Notes on a nanobody for a DUF1844 domain-containing protein

The target is a DUF1844 domain-containing protein from a Planctomycetota bacterium, and the sequence used here may be only one domain of it. The binder is a nanobody, a single antibody domain that meets its target mainly through three loops, CDR1, CDR2 and CDR3. Both chains are numbered straight along the sequences shown, so the nanobody numbers do not follow an antibody scheme.

Target sequence: MACILPTLLHRASKGVIMSDASSALPEANFLTFCSGLCTQALMQLGEVPFPDSGQRQENLPFARYTIDILCILREKTQGNLTQEERSYLDAAIEDLQTRMAQKQS

Starting nanobody: QVQLQESGGGLVQAGGSLRLSCAASGSSSRFLALTWYRQAPGKQREWVATMLGDGVLSYASSVEGRFTLSRDNAKNTVYLQMNSLKPEDTAVYYCNLVKLSGEYWGQGTQVTVSS

In silico complex, binder last:
Amino acid sequence: MACILPTLLHRASKGVIMSDASSALPEANFLTFCSGLCTQALMQLGEVPFPDSGQRQENLPFARYTIDILCILREKTQGNLTQEERSYLDAAIEDLQTRMAQKQS
Amino acid sequence: QVQLQESGGGLVQAGGSLRLSCAASGSSSRFLALTWYRQAPGKQREWVATMLGDGVLSYASSVEGRFTLSRDNAKNTVYLQMNSLKPEDTAVYYCNLVKLSGEYWGQGTQVTVSS
């Protein structure tokens, strides 16, 4: 599996400069990864504009898929997360499932 | 509860500059997206620019190169620097914040660009 994190993620300890032509990249960590998936789900739910078009556009099957990936991550990481990471992931899944339900009602 | 306060609007001559602020109170600094929209009288609300929580920036083609997003995490504030303003930039500008706890809108700040 290639690196799955977006190339321009921001992290609180920002300031790391990669030796390649990259500018400043955030530290790769679990919260940054989950936050990226949450943003993707929100775009697919039509709640956040897509960066290239600025349009809010729903694609509910893709949103469901992204939410399902988050649920799988929660299951696969059970017992191996910090309190902050677990709280974030639980809150994210709850929020996204609520938004999804509102779209399908 | 999160409250958003826009500020920095006003009257400016064409070619001038303004800096809008969207300050969030009572919230954590973590957000998923902060978006500026604008709405001129009698027109549909228009997307202007988005800052994703990871720092990815995007701009509408009509403002790219003239408007710049930035943020100050210590003040929990996102800025929209607007340069080379044109009369067609005249509108009420709204900030929209999306985070896990919900979606929030500011009250809007008027920008008027005279020719």

All structures and outcomes in these notes are computed, not measured; whether any of these designs binds in reality is unknown.

The site on the target combines helix surface with a loop. The helices offer mostly nonpolar side chains, among them Cys38, Leu42, Met43, Tyr88 and Ala92, with the polar Thr39 in their midst. The loop runs from Glu47 to Arg56 and brings Val48, Pro51 and two charged residues at its ends. In the starting model, the binder's Leu32 (CDR1), Leu52 (CDR2) and Leu100 (CDR3) cover the helices, and Arg30 (CDR1) rests on Tyr88. The binder's Ala33 and Val98 meet Val48, Trp47 from the framework lies against Ser53 and Gly54, and Ser58 (CDR2) sits on Pro51. Asn96 hydrogen-bonds to the target's Arg56, while Glu103 forms a salt bridge with that arginine despite having the like-charged Glu47 close by.

Trial 1 makes two edits to the starting design, Ser58→Lys + Leu100→Ile. Ser58 is the small polar residue on Pro51, and Leu100 packs against Tyr88 and Ala92 on the helices. The pair is predicted to be strongly deleterious, and the starting design remains the running best. The model finds no reliable placement for the changed nanobody, so there are no new contacts to read. Nor can the damage be assigned to either edit, since the two were made together.

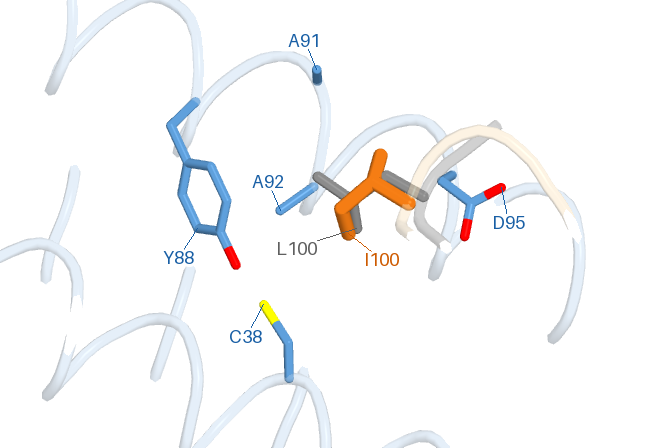
Close-up of Leu100→Ile, with the old side chain in gray, the new one in orange and target residues Cys38, Tyr88, Ala91, Ala92 and Asp95 in blue. Here and below, any dashes link polar atoms that lie close in one sampled model; the text counts only contacts that most of the models share.

Trial 2 is Asp54→Ile, in CDR2. The aspartate has only a glancing contact with the target's Leu8, so its charge has no partner there. Computed binding goes up, and the edit is carried forward into a new running best. Ile54 now packs against Gly36 on the helix, although Arg30 gives up its packing on Tyr88. A likely reason is that a nonpolar side chain suits this patch better than an unpaired charge.

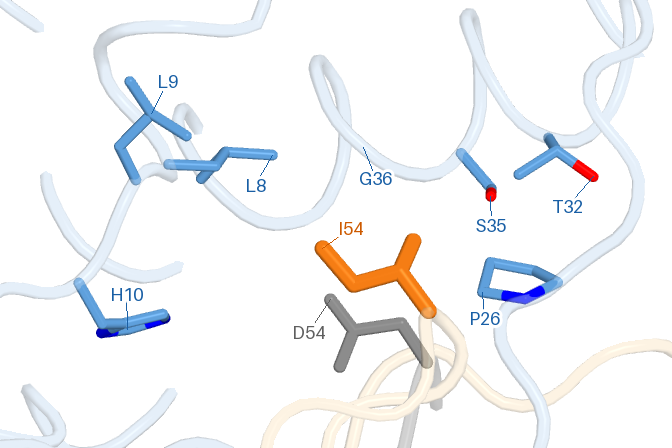
Close-up of Asp54→Ile beside target residues Leu8, Leu9, His10, Pro26, Thr32, Ser35 and Gly36.

Trial 3 returns to position 58 with Ser58→Thr, which adds one methyl group to a residue that packs on Pro51. The edit comes out behind in the prediction, and the running best stays as it was. Thr58 keeps Pro51 and even adds Val16, so the contacts do not account for the drop. More contact is not always better predicted binding.

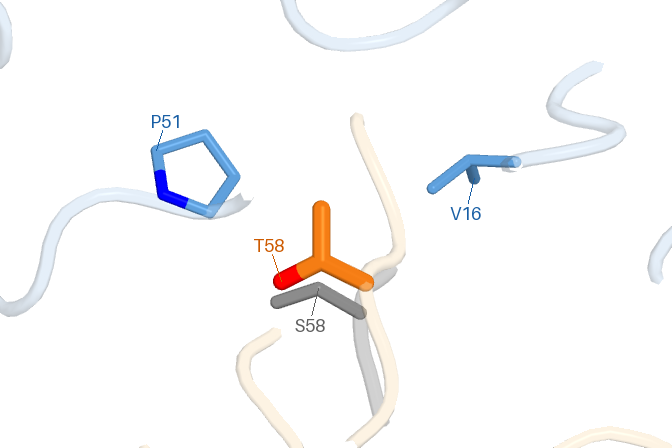
Close-up of Ser58→Thr beside target residues Val16 and Pro51.

Trial 4 is Gly102→Pro, near the end of CDR3. Gly102 has no side chain and only brushes the target's Arg99. The edit is predicted to be deleterious and is dropped. Pro102 has no lasting contact with the target. Proline is bulkier and much stiffer than glycine, so the loop may be less able to settle into its earlier shape.

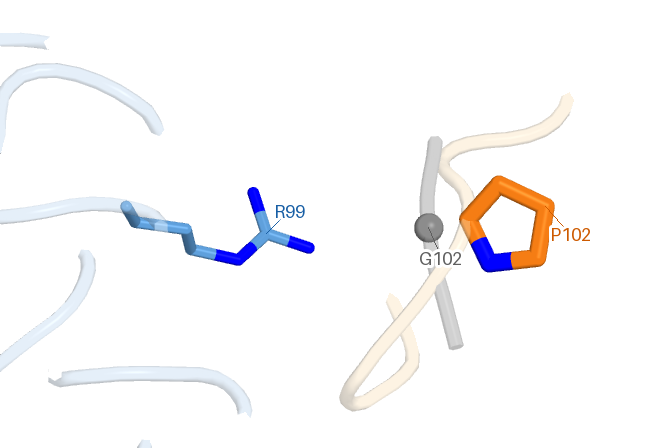
Close-up of Gly102→Pro beside target residue Arg99.

Trial 5 is Ser58→Met, which puts a long, flexible, nonpolar side chain where the small serine packs on Pro51. Computed binding goes down sharply, and the running best is unchanged. No trustworthy pose emerges, so the fate of the Pro51 contact is unknown. Size is a plausible culprit, since methionine is far larger than the serine it replaces.

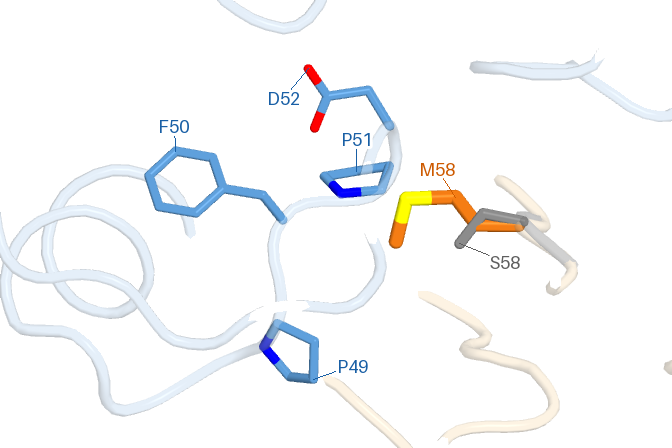
Close-up of Ser58→Met, with the variant laid onto the earlier design's pose, beside target residues Pro49, Phe50, Pro51 and Asp52.

Trial 6 is Gly102→Arg, giving the residue that brushes the target's Arg99 a long, positively charged side chain. It is expected to hurt, and the running best stands. Arg102 still makes only a slight contact with Arg99, and the return of Arg30's packing on Tyr88 does not make up the difference. Two positive charges near each other would tend to repel, and the added bulk may matter as well.

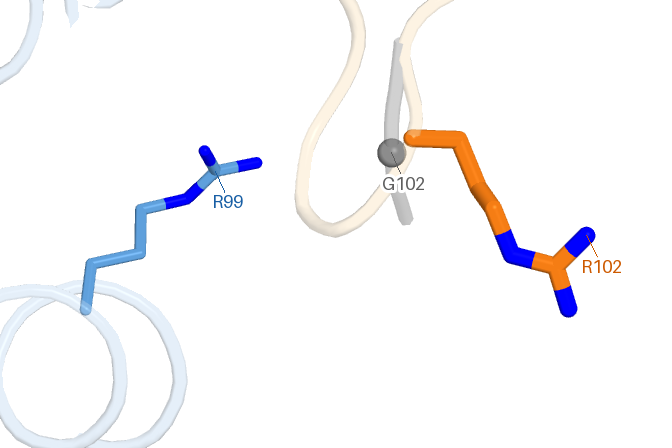
Close-up of Gly102→Arg beside target residue Arg99.

Trial 7 is Leu52→Tyr, in the middle of CDR2. Leu52 packs on Thr39 and Met43 of the target's helix. Here the edit comes out far ahead in the prediction, and Tyr52 joins the running best. The tyrosine holds on to Thr39 and Met43, reaches Pro51 as well, and its side chain hydrogen-bonds to the backbone of Pro49. Tyrosine probably suits this spot because its ring can pack on nonpolar neighbors while its hydroxyl serves a polar partner.

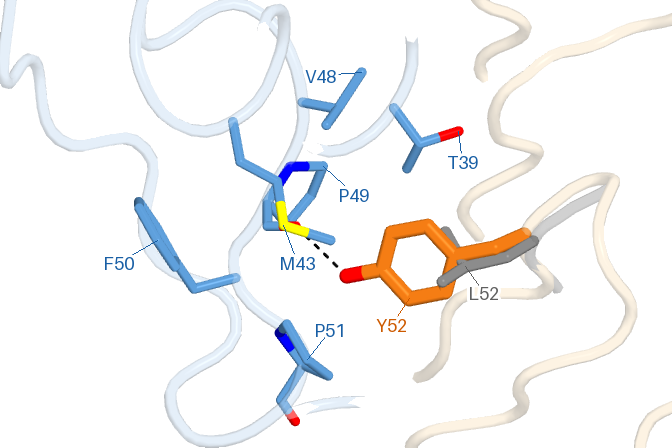
Close-up of Leu52→Tyr beside target residues Thr39, Met43, Val48, Pro49, Phe50 and Pro51.

Trial 8 pairs Arg30→Gly + Val98→Tyr. In the running best, Arg30 lies loosely near the target's Leu31, Glu84 and Tyr88, while Val98 in CDR3 packs on Val48. Together the edits are predicted to be badly deleterious, and neither is kept. The model again fails to place the nanobody with any confidence. Losing a positive charge near Glu84 and crowding a larger ring in near Val48 are both possible causes, but the trial cannot separate them.

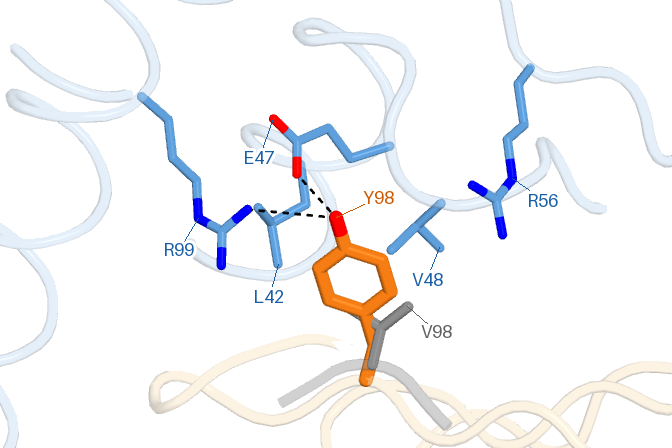
Close-up of Val98→Tyr beside target residues Leu42, Glu47, Val48, Arg56 and Arg99.

Trial 9 is Thr35→Phe, at the end of CDR1. Thr35 makes only light contact with the target's Pro49. Computed binding falls a long way, and the running best holds. Taken alone, Phe35 looks well placed, packing on both Val48 and Pro49. Around it, though, Leu32 loses Leu42, Ala33 loses Val48 and Trp47 loses Ser53. New contacts appear too: a salt bridge from Arg30 to Glu84, a hydrogen bond from Leu32's backbone to Thr39, and packing of Met51 on Ala24. The likely reason is that the large ring displaces neighbors that were already well seated.

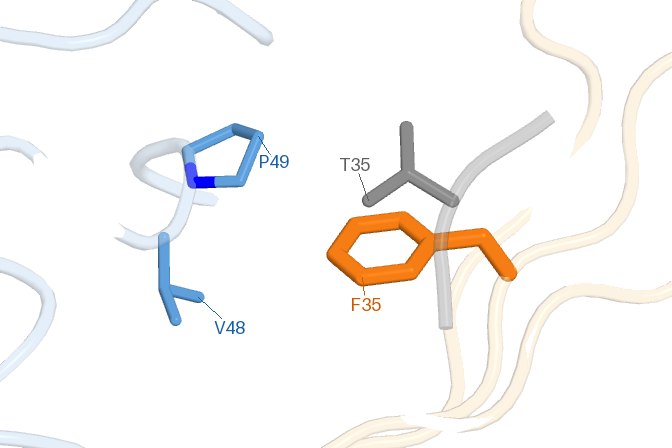
Close-up of Thr35→Phe beside target residues Val48 and Pro49.

Trial 10 makes two changes to glycine, Ser58→Gly + Ser101→Gly. Ser58 packs on Pro51, whereas Ser101 in CDR3 has no steady contact with the target. The pair is predicted to be beneficial, and both edits enter the running best. Gly58 now only grazes Pro51, but the backbone of Gly101 hydrogen-bonds to the target's Asp95, and Trp47 adds packing on Pro49. Glycine's flexibility may let the CDR3 backbone reach Asp95, though this trial alone cannot divide the gain between the two edits.

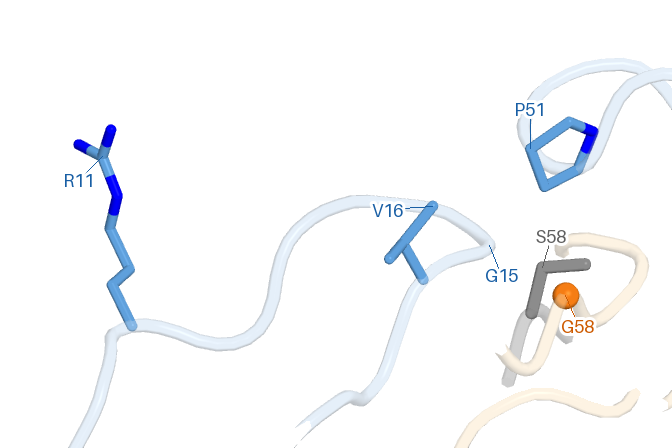
Close-up of Ser58→Gly beside target residues Arg11, Gly15, Val16 and Pro51.

Trial 11 is Thr50→Val, which swaps a polar side chain for a nonpolar one of similar size at a CDR2 position that just reaches Pro49. The prediction is neutral, so the running best does not change. Val50 packs on Pro49 and Pro51, Thr35 now packs on Pro49, and Trp47 picks up Asp52. Why these extra contacts bring no predicted gain is not clear from the model.

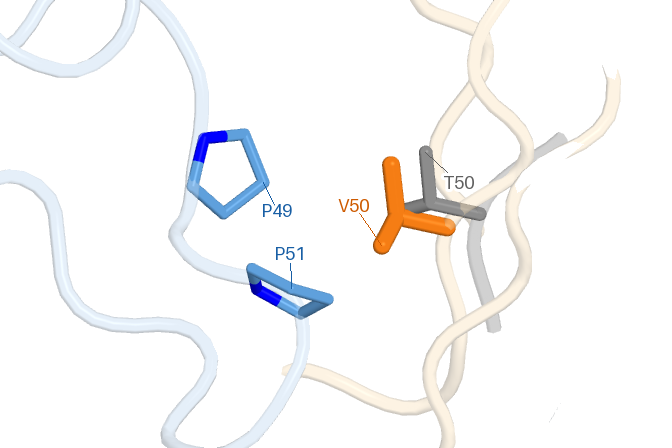
Close-up of Thr50→Val beside target residues Pro49 and Pro51.

Trial 12 is Tyr52→Asp. This tyrosine packs on Thr39, Met43 and Pro51 and hydrogen-bonds to the backbone of Pro49. With aspartate in its place, the design comes out behind in the prediction, and Tyr52 stays. Asp52 keeps only Thr39, and the whole pose shifts, with Leu32's backbone now hydrogen-bonding to Thr39. A short, charged side chain is a poor match for Met43 and Pro51, which probably explains much of the loss.

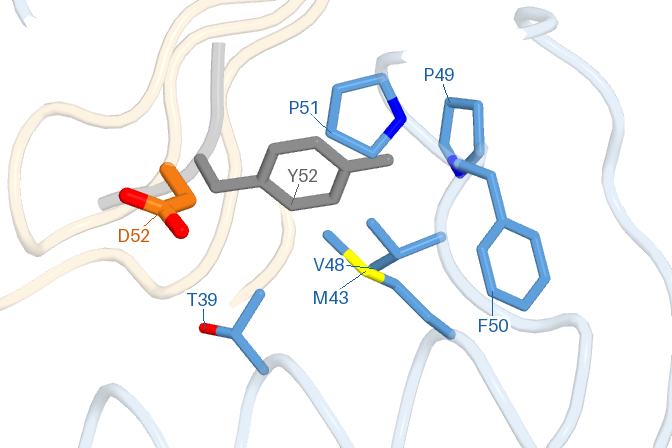
Close-up of Tyr52→Asp beside target residues Thr39, Met43, Val48, Pro49, Phe50 and Pro51.

Trial 13 is Gly102→Met, placing an uncharged, flexible side chain beside the target's Arg99, which the glycine only brushes. It is expected to hurt, and the glycine is retained. Met102 touches Arg99 no more firmly than before. Because methionine carries no charge, repulsion cannot be the whole story at this position; the simplest shared explanation is that any side chain here is unwelcome.

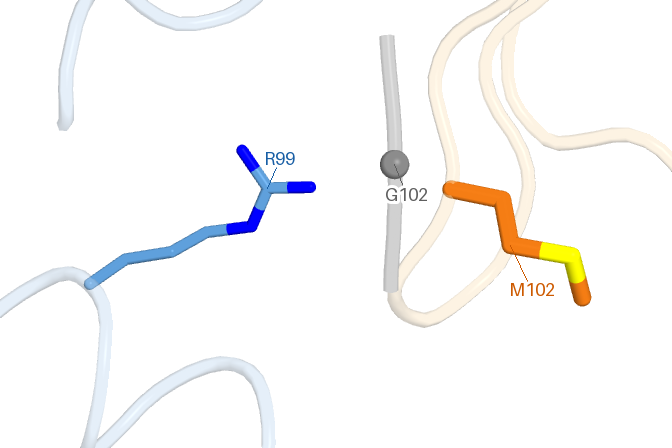
Close-up of Gly102→Met beside target residue Arg99.

Trial 14 combines Tyr59→Leu + Asn96→Asp. Tyr59 lightly touches Gly15 and Pro51, and Asn96 hydrogen-bonds to the target's Arg56. Computed binding barely moves, and the running best is kept. Asp96 turns the hydrogen bond into a salt bridge with Arg56, while Leu59 keeps only a faint contact with Pro51 and Leu32 loses Ser35. Arg56 already has a salt bridge from the binder's Glu103, so a second acid may add little, but a gain and a loss could also be canceling out.

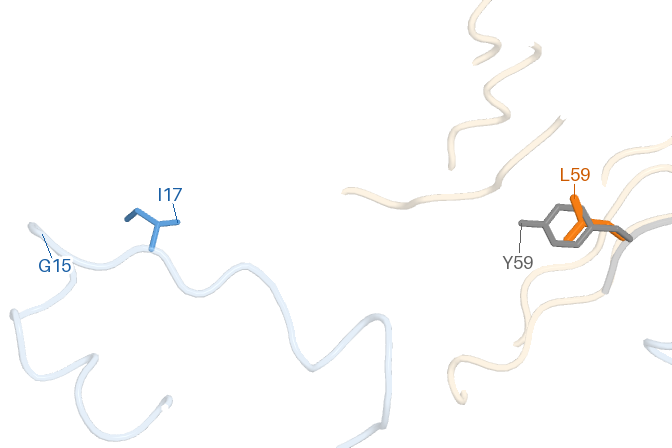
Close-up of Tyr59→Leu beside target residues Gly15 and Ile17.

Trial 15 is Ala33→Ser, a small step from nonpolar to polar in CDR1, where Ala33 packs on Val48. The result is predicted to be level with the running best, which stays in place. Ser33 still packs on Val48. The two side chains are close in size, which may be why the exchange is tolerated.

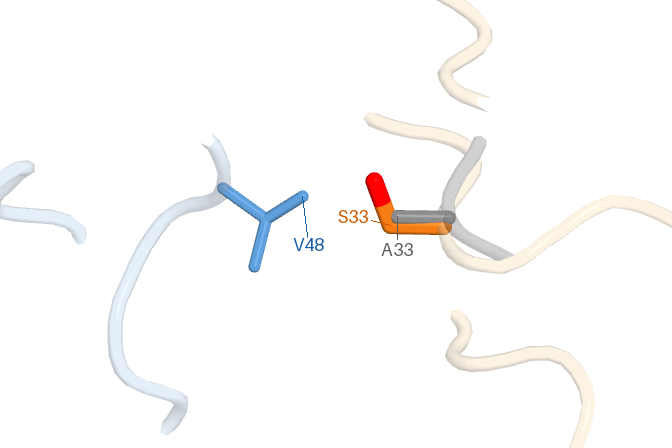
Close-up of Ala33→Ser beside target residue Val48.

Trial 16 is Leu32→Met, also in CDR1. Leu32 packs on Ser35, Cys38 and Leu42 along the target's helix. The edit makes no real difference to computed binding, and leucine remains. Met32 keeps all three contacts and adds Thr39. Both side chains are nonpolar and of similar bulk, so either seems able to fill this place.

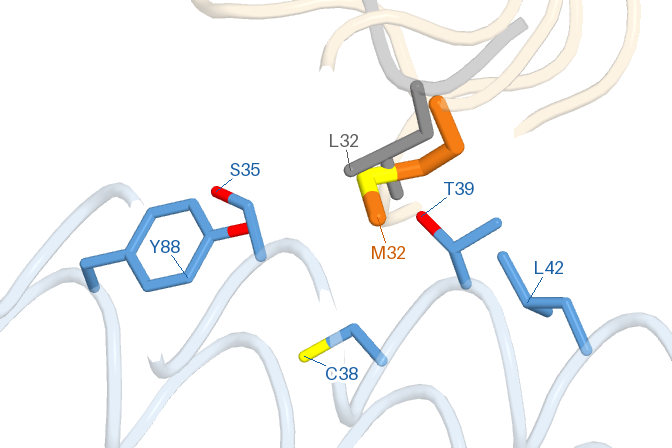
Close-up of Leu32→Met beside target residues Ser35, Cys38, Thr39, Leu42 and Tyr88.

Trial 17 is Gly58→Ser, which restores the original serine where Gly58 only grazes Pro51, while leaving Gly101 in place. The design is predicted to perform about the same, and the running best is not replaced. Ser58 packs on Pro51 again, but Ile54 loses Gly36. This helps in reading the earlier double edit: with Gly101 present, the choice between glycine and serine at 58 hardly matters, so most of that gain probably came from Ser101→Gly.

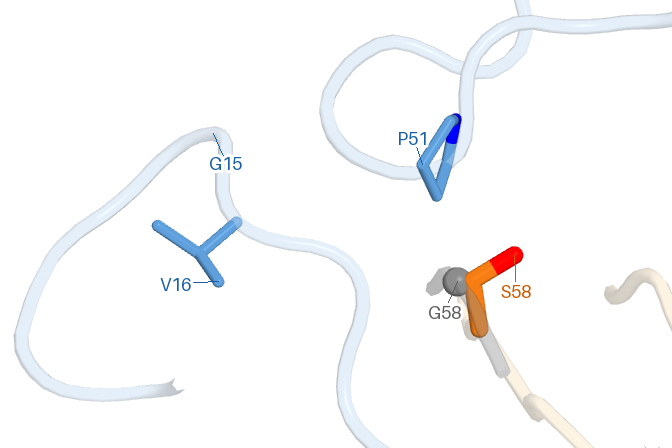
Close-up of Gly58→Ser beside target residues Gly15, Val16 and Pro51.

The overall best is therefore the design that emerged from trial 10, with Leu52→Tyr, Asp54→Ile, Ser58→Gly and Ser101→Gly. It is predicted to bind far better than the starting nanobody, and its modelled interface is a confident one.

Final nanobody: QVQLQESGGGLVQAGGSLRLSCAASGSSSRFLALTWYRQAPGKQREWVATMYGIGVLGYASSVEGRFTLSRDNAKNTVYLQMNSLKPEDTAVYYCNLVKLGGEYWGQGTQVTVSS

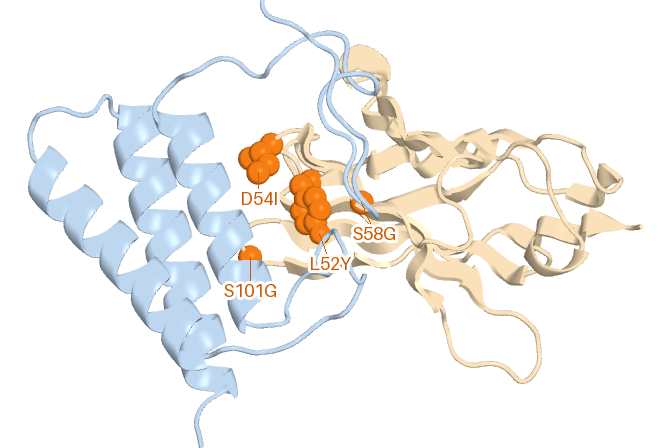
The whole final complex, with the target in pale blue, the binder in pale orange and the side chains that differ from the start as orange spheres.

For this target, the predictions favor a binder that covers the helices with nonpolar side chains and meets the loop with a few well-placed polar groups. Position 52 matters most among those tested: an aromatic residue with a hydroxyl, tyrosine, is favored over leucine, and aspartate is disfavored. Position 54 favors nonpolar isoleucine over aspartate, against Ser35 and Gly36. Position 32 wants a nonpolar side chain, leucine or methionine, and position 33 a small one, alanine or serine, against Val48.

In CDR3, glycine at 101 is favored, probably for its backbone hydrogen bond to Asp95, and glycine at 102 is favored over proline, arginine and methionine. Either asparagine or aspartate at 96 can engage Arg56, though aspartate was tried only alongside another edit. Leu100 on the second helix, Val98 on Val48 and Glu103 on Arg56 also carry the modelled interface, but their own preferences remain unsettled: the first two were changed only in pairs, and Glu103 was never varied.

What the predictions advise against is bulk where space seems short. Position 58 accepts glycine or serine, while threonine and methionine fare worse, and lysine failed in a pair. Phenylalanine at 35 gains contacts of its own but costs its neighbors theirs. A new contact is worth having, on this evidence, only if the rest of the interface stays in place.